Fitting a nanobody to a THUMP domain-containing protein

How does a binder grip a surface where charged, polar and greasy groups sit side by side? Covering a hydrophobic side chain is usually favorable, but covering its polar neighbors strips away water, and those lost hydrogen bonds need replacing. That is the problem posed by a patch of helices and loops on our target, a THUMP domain-containing protein from Spiruromorpha.

Here is the target: MRYSMEKNKKRRDRFRYNQNVKQRWVESGCCGLFFTCNGNEKQAVREAYNVIEQALEIWKKDGHSEEDSDDELAEKGTNFGSDQEDVADSVKRFCDQARSDSRNVKKRKIWQRPTGTNNCLFFTVKGVNDKNVYDFVDYLVEMVLKERCCRLLQRVWPVERTCRVDMVELDMEVSRLVSRHFHPTEDGKWPTYLFDFKARNNDSLGKGDVMDMVLLALKQLAPDSHVSLDNPHIAVLVQIVHKSVMLSCIKHFLARRKLSLHHKK

And here is the starting nanobody: QVQLVESGGGLVQAGGSLRLSCTASGRTSSILQTAWFRQAPGKEREFLATVDYIIDETYYMDSVKGRFTISRDKGKNTVYLQMDSLKPEDTAVYYCTALVRTPSGEWYWGQGTQVTVSS

The two are predicted to dock like this:
Amino acid sequence: MRYSMEKNKKRRDRFRYNQNVKQRWVESGCCGLFFTCNGNEKQAVREAYNVIEQALEIWKKDGHSEEDSDDELAEKGTNFGSDQEDVADSVKRFCDQARSDSRNVKKRKIWQRPTGTNNCLFFTVKGVNDKNVYDFVDYLVEMVLKERCCRLLQRVWPVERTCRVDMVELDMEVSRLVSRHFHPTEDGKWPTYLFDFKARNNDSLGKGDVMDMVLLALKQLAPDSHVSLDNPHIAVLVQIVHKSVMLSCIKHFLARRKLSLHHKK
Amino acid sequence: QVQLVESGGGLVQAGGSLRLSCTASGRTSSILQTAWFRQAPGKEREFLATVDYIIDETYYMDSVKGRFTISRDKGKNTVYLQMDSLKPEDTAVYYCTALVRTPSGEWYWGQGTQVTVSS
Repeated sequence: MRYSMEKNKKRRDRFRYNQNVKQRWVESGCCGLFFTCNGNEKQAVREAYNVIEQALEIWKKDGHSEEDSDDELAEKGTNFGSDQEDVADSVKRFCDQARSDSRNVKKRKIWQRPTGTNNCLFFTVKGVNDKNVYDFVDYLVEMVLKERCCRLLQRVWPVERTCRVDMVELDMEVSRLVSRHFHPTEDGKWPTYLFDFKARNNDSLGKGDVMDMVLLALKQLAPDSHVSLDNPHIAVLVQIVHKSVMLSCIKHFLARRKLSLHHKK
Repeated sequence: QVQLVESGGGLVQAGGSLRLSCTASGRTSSILQTAWFRQAPGKEREFLATVDYIIDETYYMDSVKGRFTISRDKGKNTVYLQMDSLKPEDTAVYYCTALVRTPSGEWYWGQGTQVTVSS
């Protein structure tokens, strides 16, 4: 670890102040990975970077190309002015190692986006988008469980899209989410579902209002689907984190213990 | 209040191609997705493919993926099913369906068009 405990304390205090002034929630329209941890956030952030980087290595070896394939090679080779100017606004003293990685911008592929909420970590990953984020997280979870390489991170969810805590915007994004994921299976039957809701550091929208909206969308867009509380095909997951809503549709949600990163007996 | 008319069915030799059309009329702005089903004699109705109007994406069953292509012409309120590499087991009545925005969701069905694939 490069920081001393005294340096970590000073940086933490300064970082908290800057985060509270500039950005305290994930912007709308993001696609990425949402992790939770049980304290020790700075170490958990490092753990997240490590497991995402490992998953990227495996994912590329398995033939999953980043979507801009040829530009990936050119991007690595040219490395022109792709220095992230907005990195300087949030992290100039925040992460000395992240600053070093930021200056080596031709290799940077992973960015933490502050959530404004303790123990809630959000990352965007170059080449990971709403068409492949579910597959990528499946690879990551499988890798972590096999190698048992997470101590601080507890769960990870693919986040297909973020939006503001706004009922009009949420309604539109829920409709898009349901339309994308609810289709007949091979036997002609529609998938069963579970609605799951969690709000962290926000009480402006109640579970009941969000549930009514999601159920109406399902009734209108997937009328032949029904609820399964014990063995759903799809979990429709709505998570509010401060002023952001994170949206996902996750297969085998309960069977995978809500995407726990820890193997249990 | 949505009406769907299929066309393009007929007789074709194995290995051949057909393109089915589904033209919608009435309250077409209320359509949320259009799908193709088929039903062979003595068999249950089988979902094949859909195009979603909200996200403008397509979805295919594995049995037809790579051989069938669903597409949409927004200006003509028409959805197509391009069927290539046809096999005798593709012989069926093909139905166009549309999910229409109502409080409880409502599927509208066309009359169907016969596709017969000879050996």

Every structure, and the effect of every substitution, is inferred from computer predictions rather than measured. Each round alters the best design so far, which we call the template, somewhere in its binding loops, CDR1, CDR2 and CDR3. Numbering runs sequentially along each chain and follows no antibody scheme.

We begin in the binder's CDR3 with R101T, replacing an arginine that only grazes target Q220. The substitution is predicted to be very harmful. The variant cannot be placed reliably on the target, and so faint a contact does not explain why. We keep the arginine.

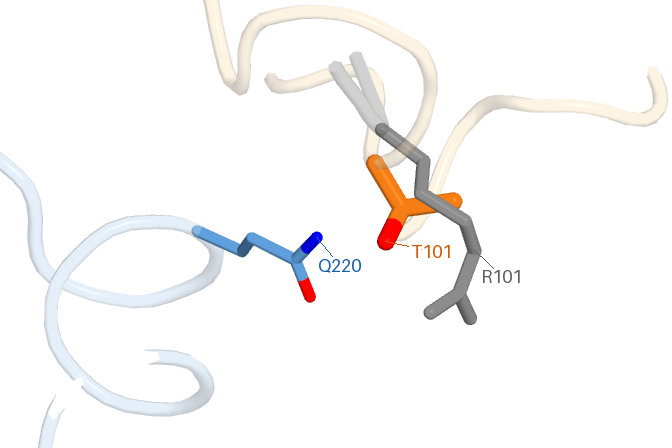
R101T is overlaid on the template's pose near target Q220, with the old side chain gray, the new one orange and the target blue. Here and below, any dashes link polar atoms that lie close in one sampled model; the discussion ignores those that don't recur across predictions.

Round two combines I54F and Y59L in CDR2 with P103M in CDR3. Binder I54 rests on target R176 and L221, Y59 lies against target H183, and P103 brushes target L216, K219 and Q220. This variant scores far below the template and has no dependable pose. Crowding by phenylalanine or loss of the tyrosine ring could be responsible, but the three effects cannot be separated.

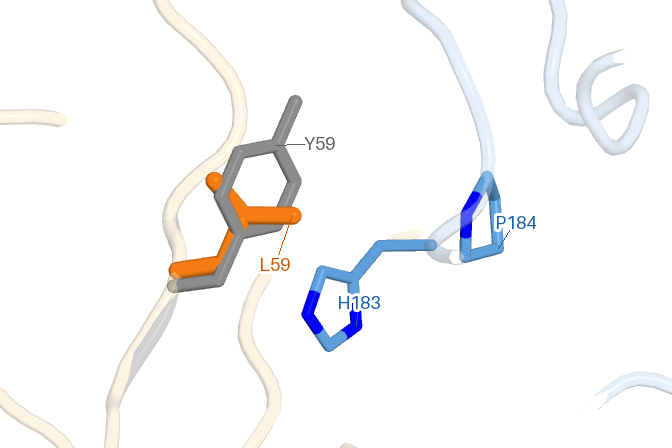
Y59L is overlaid on the template's pose beside target H183 and P184.

Next come S104R and G105L in CDR3. The serine leans on target K219, while the glycine skims target K219, Q220 and P223. The pair is predicted to be strongly harmful, leaving the complex uncertain. An arginine may be repelled by the target's lysine, or a leucine may not fit where glycine did. The starting design remains our template.

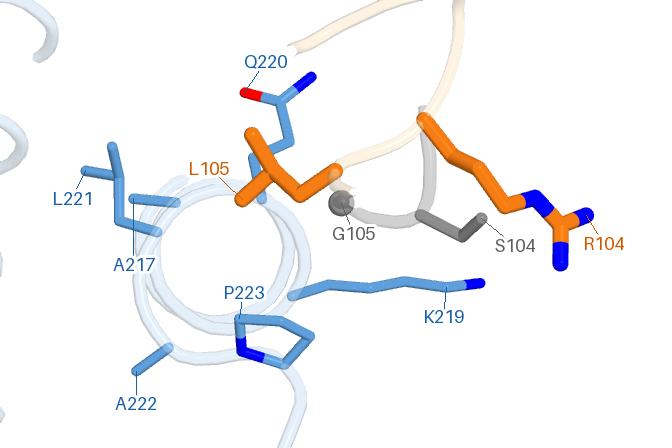
S104R and G105L are overlaid on the template's pose, near target residues including K219, Q220 and P223.

Round four pairs L32Q in CDR1 with T102S in CDR3. The leucine sits against target L221, and the threonine just reaches target Q220. The result scores far above the template and takes its place. Binder Q32 still meets target L221, while S102 has no consistent partner. Nearby, binder R101 now settles against target Q220, and binder G105 makes a backbone-to-backbone hydrogen bond with target K219. CDR3 seems better seated, though neither substitution can take the credit alone.

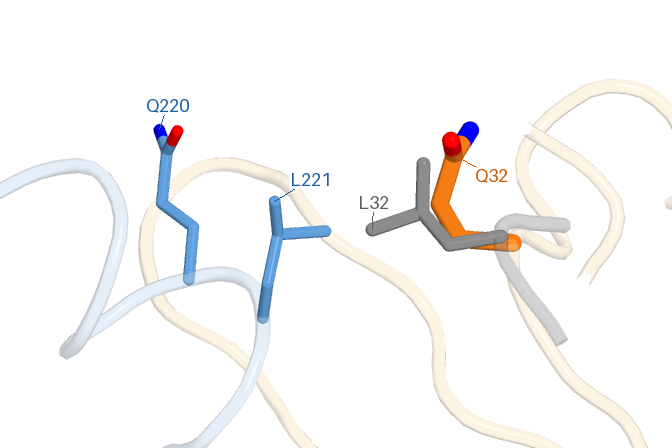
L32Q is shown with target Q220 and L221.

On this new template we try W107Q. This CDR3 tryptophan lies against target W190 and hydrogen-bonds to target D224. The variant scores far lower and is dropped. No trustworthy pose emerges, which suggests that the loop, with its present sequence, relies on the large ring.

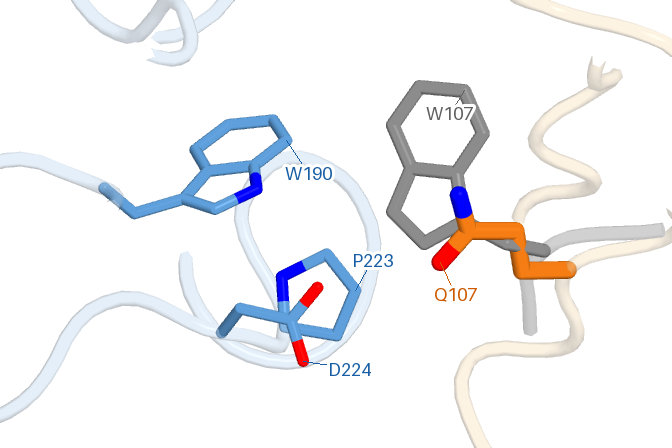
W107Q is overlaid on the template's pose with target W190, P223 and D224.

Round six makes T34I, at a CDR1 position with no regular contact with the target. The prediction is that this is very harmful, and the binder's placement becomes unclear. Contacts offer no explanation, although a bulkier side chain might disturb the nanobody's own packing. Threonine stays.

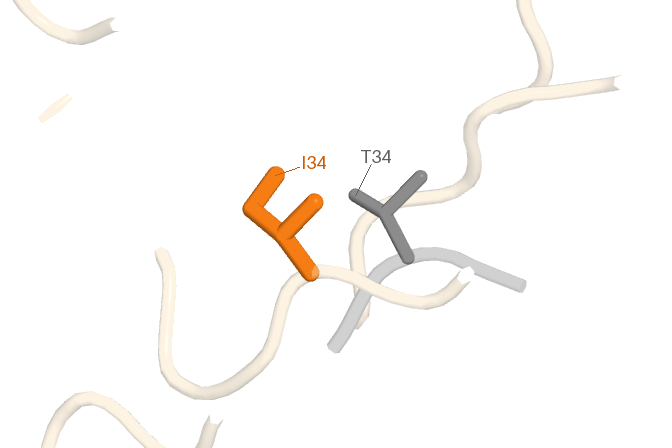
T34I is shown, with no target residue near enough to draw.

Now consider L99N, at a CDR3 leucine that nestles against target L221 and P223. It scores far below the template, without a settled pose, and is set aside. In these surroundings, a small amide probably cannot replace the leucine's hydrophobic packing.

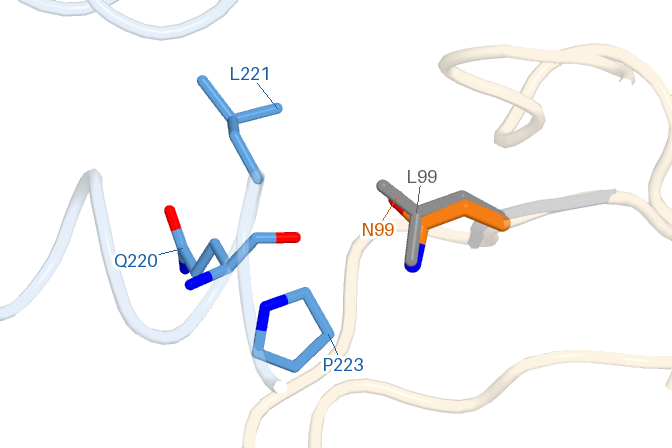
L99N is overlaid on the template's pose with target Q220, L221 and P223.

Round eight joins I54H with S104F, replacing the isoleucine that touches target R176 and L221 and the serine that touches target K219. Together they are predicted to be highly harmful, and no reliable complex forms. Both positions have now received larger side chains twice, so space may be tight, but neither enlargement has been tested alone.

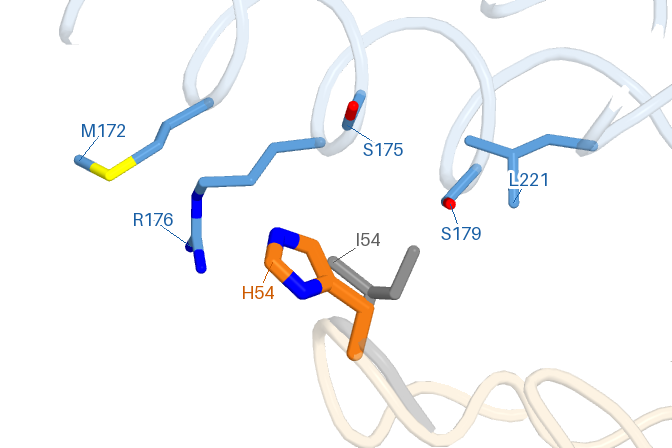
I54H is overlaid on the template's pose among target M172, S175, R176, S179 and L221.

With R101L we revisit the CDR3 arginine, which in this template hydrogen-bonds to target S175 and Q220 and lies along target Q220 and L221. Leucine scores far below arginine, and the pose is undetermined. Since threonine also fared badly, the position plausibly needs arginine's reach and polar tip.

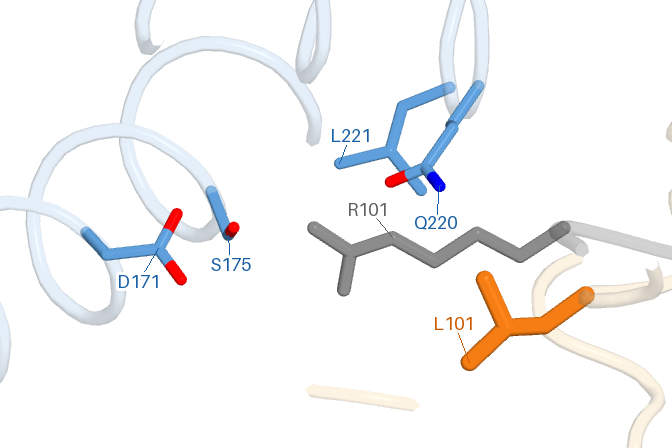
R101L is overlaid on the template's pose with target D171, S175, Q220 and L221.

Round ten brings I55V and W107D. The CDR2 isoleucine spans target R176, S179 and R180, and the tryptophan engages target W190 and D224. This combination is predicted to be very harmful and yields no credible pose. Valine may cover less of the helix, or aspartate may be repelled by target D224; we cannot tell which matters.

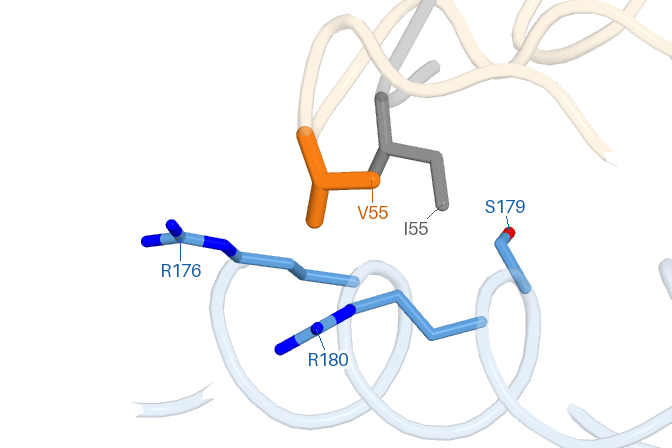
I55V is shown with target R176, S179 and R180.

Then comes L99I, exchanging the leucine on target L221 and P223 for its isomer. The variant scores far lower and cannot be positioned with confidence. Hydrophobicity hardly changes, so the loop may be sensitive to shape, here a branch next to the backbone. The template is still the one from round four.

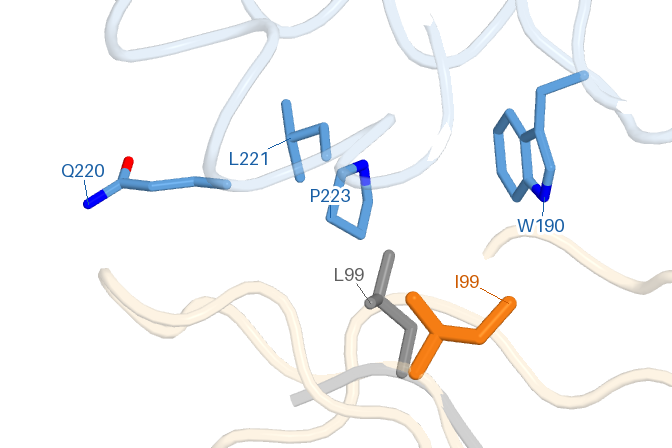
L99I is overlaid on the template's pose with target W190, Q220, L221 and P223.

Round twelve makes Q32L, L99N and W107Q together. The outgoing glutamine touches target L221, the leucine target L221 and P223, and the tryptophan target W190 and D224. The trio is predicted to be helpful and becomes the template, although L99N and W107Q each scored far lower alone.

The restored binder L32 lies against target Q220 and L221. Binder N99 only skims the surface, and Q107 has no lasting contact. Elsewhere, binder Q33 gains target L221, and framework M61 trades target T185 for P184. Binder R101 gives up its packing against target Q220 and forms a salt bridge with target D171, while binder S104 leaves target K219. The interface appears to have rearranged, perhaps with CDR1 taking over some hydrophobic work from CDR3. A substitution's effect can depend on the company it keeps.

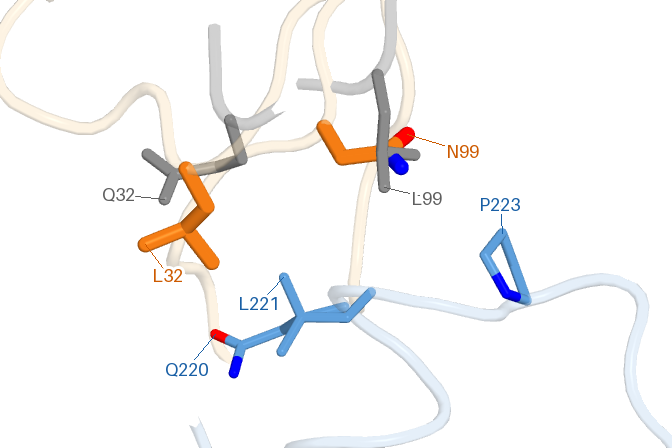
L99N and Q32L are shown with target Q220, L221 and P223.

Round thirteen tests I54L, where the isoleucine now touches target S175, R176 and L221. It is predicted to be harmless, scoring about level with the template, so isoleucine stays. Leucine still lies against target S175 and L221, and its backbone hydrogen-bonds to target R176. Either aliphatic shape apparently fills this space.

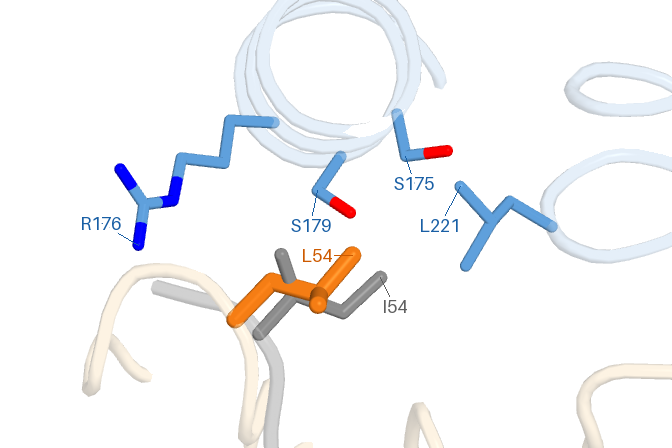
I54L is shown with target S175, R176, S179 and L221.

Nearby in CDR2, D52S replaces an aspartate that hydrogen-bonds to target S179. Serine scores above aspartate and is carried forward. It keeps that bond, while binder Q33 and N99 gain hydrogen bonds to the backbones of target L221 and Q220, respectively. A small neutral hydroxyl may do the same job without the cost of partly burying a charge.

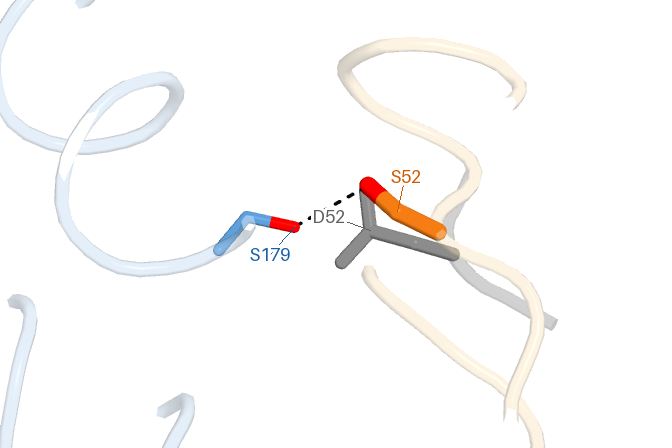
D52S is shown with target S179.

At the same position, S52T adds a methyl group to the serine bonded to target S179. The change is predicted to be very harmful. Threonine touches target S179 but loses the hydrogen bond. Binder I54 loses its packing against target R176 and L221, and binder Q33 loses its bond to the target backbone. A new salt bridge from binder E57 to target R176 does not compensate. The methyl probably nudges CDR2 out of its close fit.

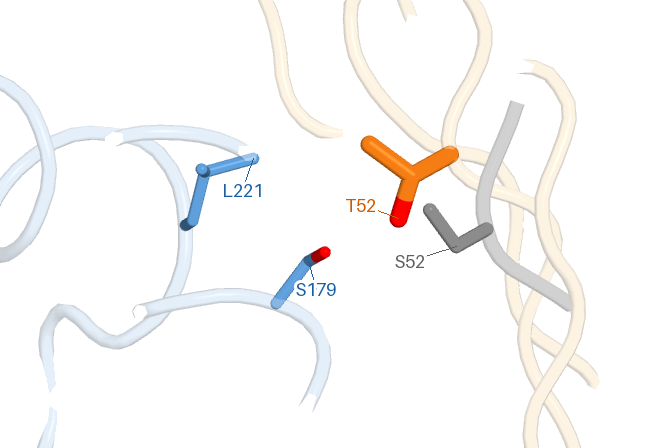
S52T is shown with target S179 and L221.

The best design is therefore the one from round fourteen, which differs from the start by D52S, L99N, T102S and W107Q. It scores far above the starting nanobody, and its interface is predicted with confidence.

Here is its sequence: QVQLVESGGGLVQAGGSLRLSCTASGRTSSILQTAWFRQAPGKEREFLATVSYIIDETYYMDSVKGRFTISRDKGKNTVYLQMDSLKPEDTAVYYCTANVRSPSGEQYWGQGTQVTVSS

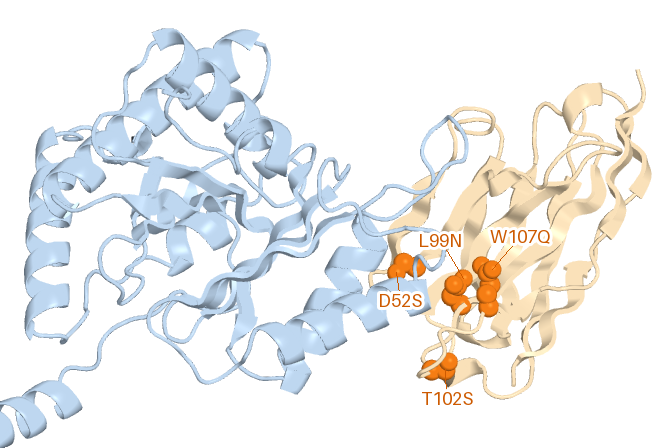
The final complex is shown with the target pale blue, the binder pale orange and the side chains that differ from the start as orange spheres.

So what does this target want from a binder? The predictions favor medium-sized aliphatic side chains around target L221, supplied by binder L32 and I54, with leucine about as good at 54. Around them they favor neutral hydrogen-bonding groups: binder S52 for target S179, and the amides of binder Q33 and N99 for the target backbone. The backbone of binder S102 also bonds to target Q220. Toward the other side of the site, binder I55 covers the target helix from R176 to R180, binder E57 pairs with target R180, and binder F47, Y59 and M61 meet the loop around target P184, although none of these was varied alone.

The predictions argue against threonine at binder position 52 and, in the templates tested, against isoleucine at 34 or 99. They favor keeping binder R101, even though it is not among the final design's steady contacts. Bulky replacements at 54 and from 103 to 105 look risky, but were only tried in combinations. Finally, they favor the polar binder residues N99 and Q107 only as introduced together, alongside L32.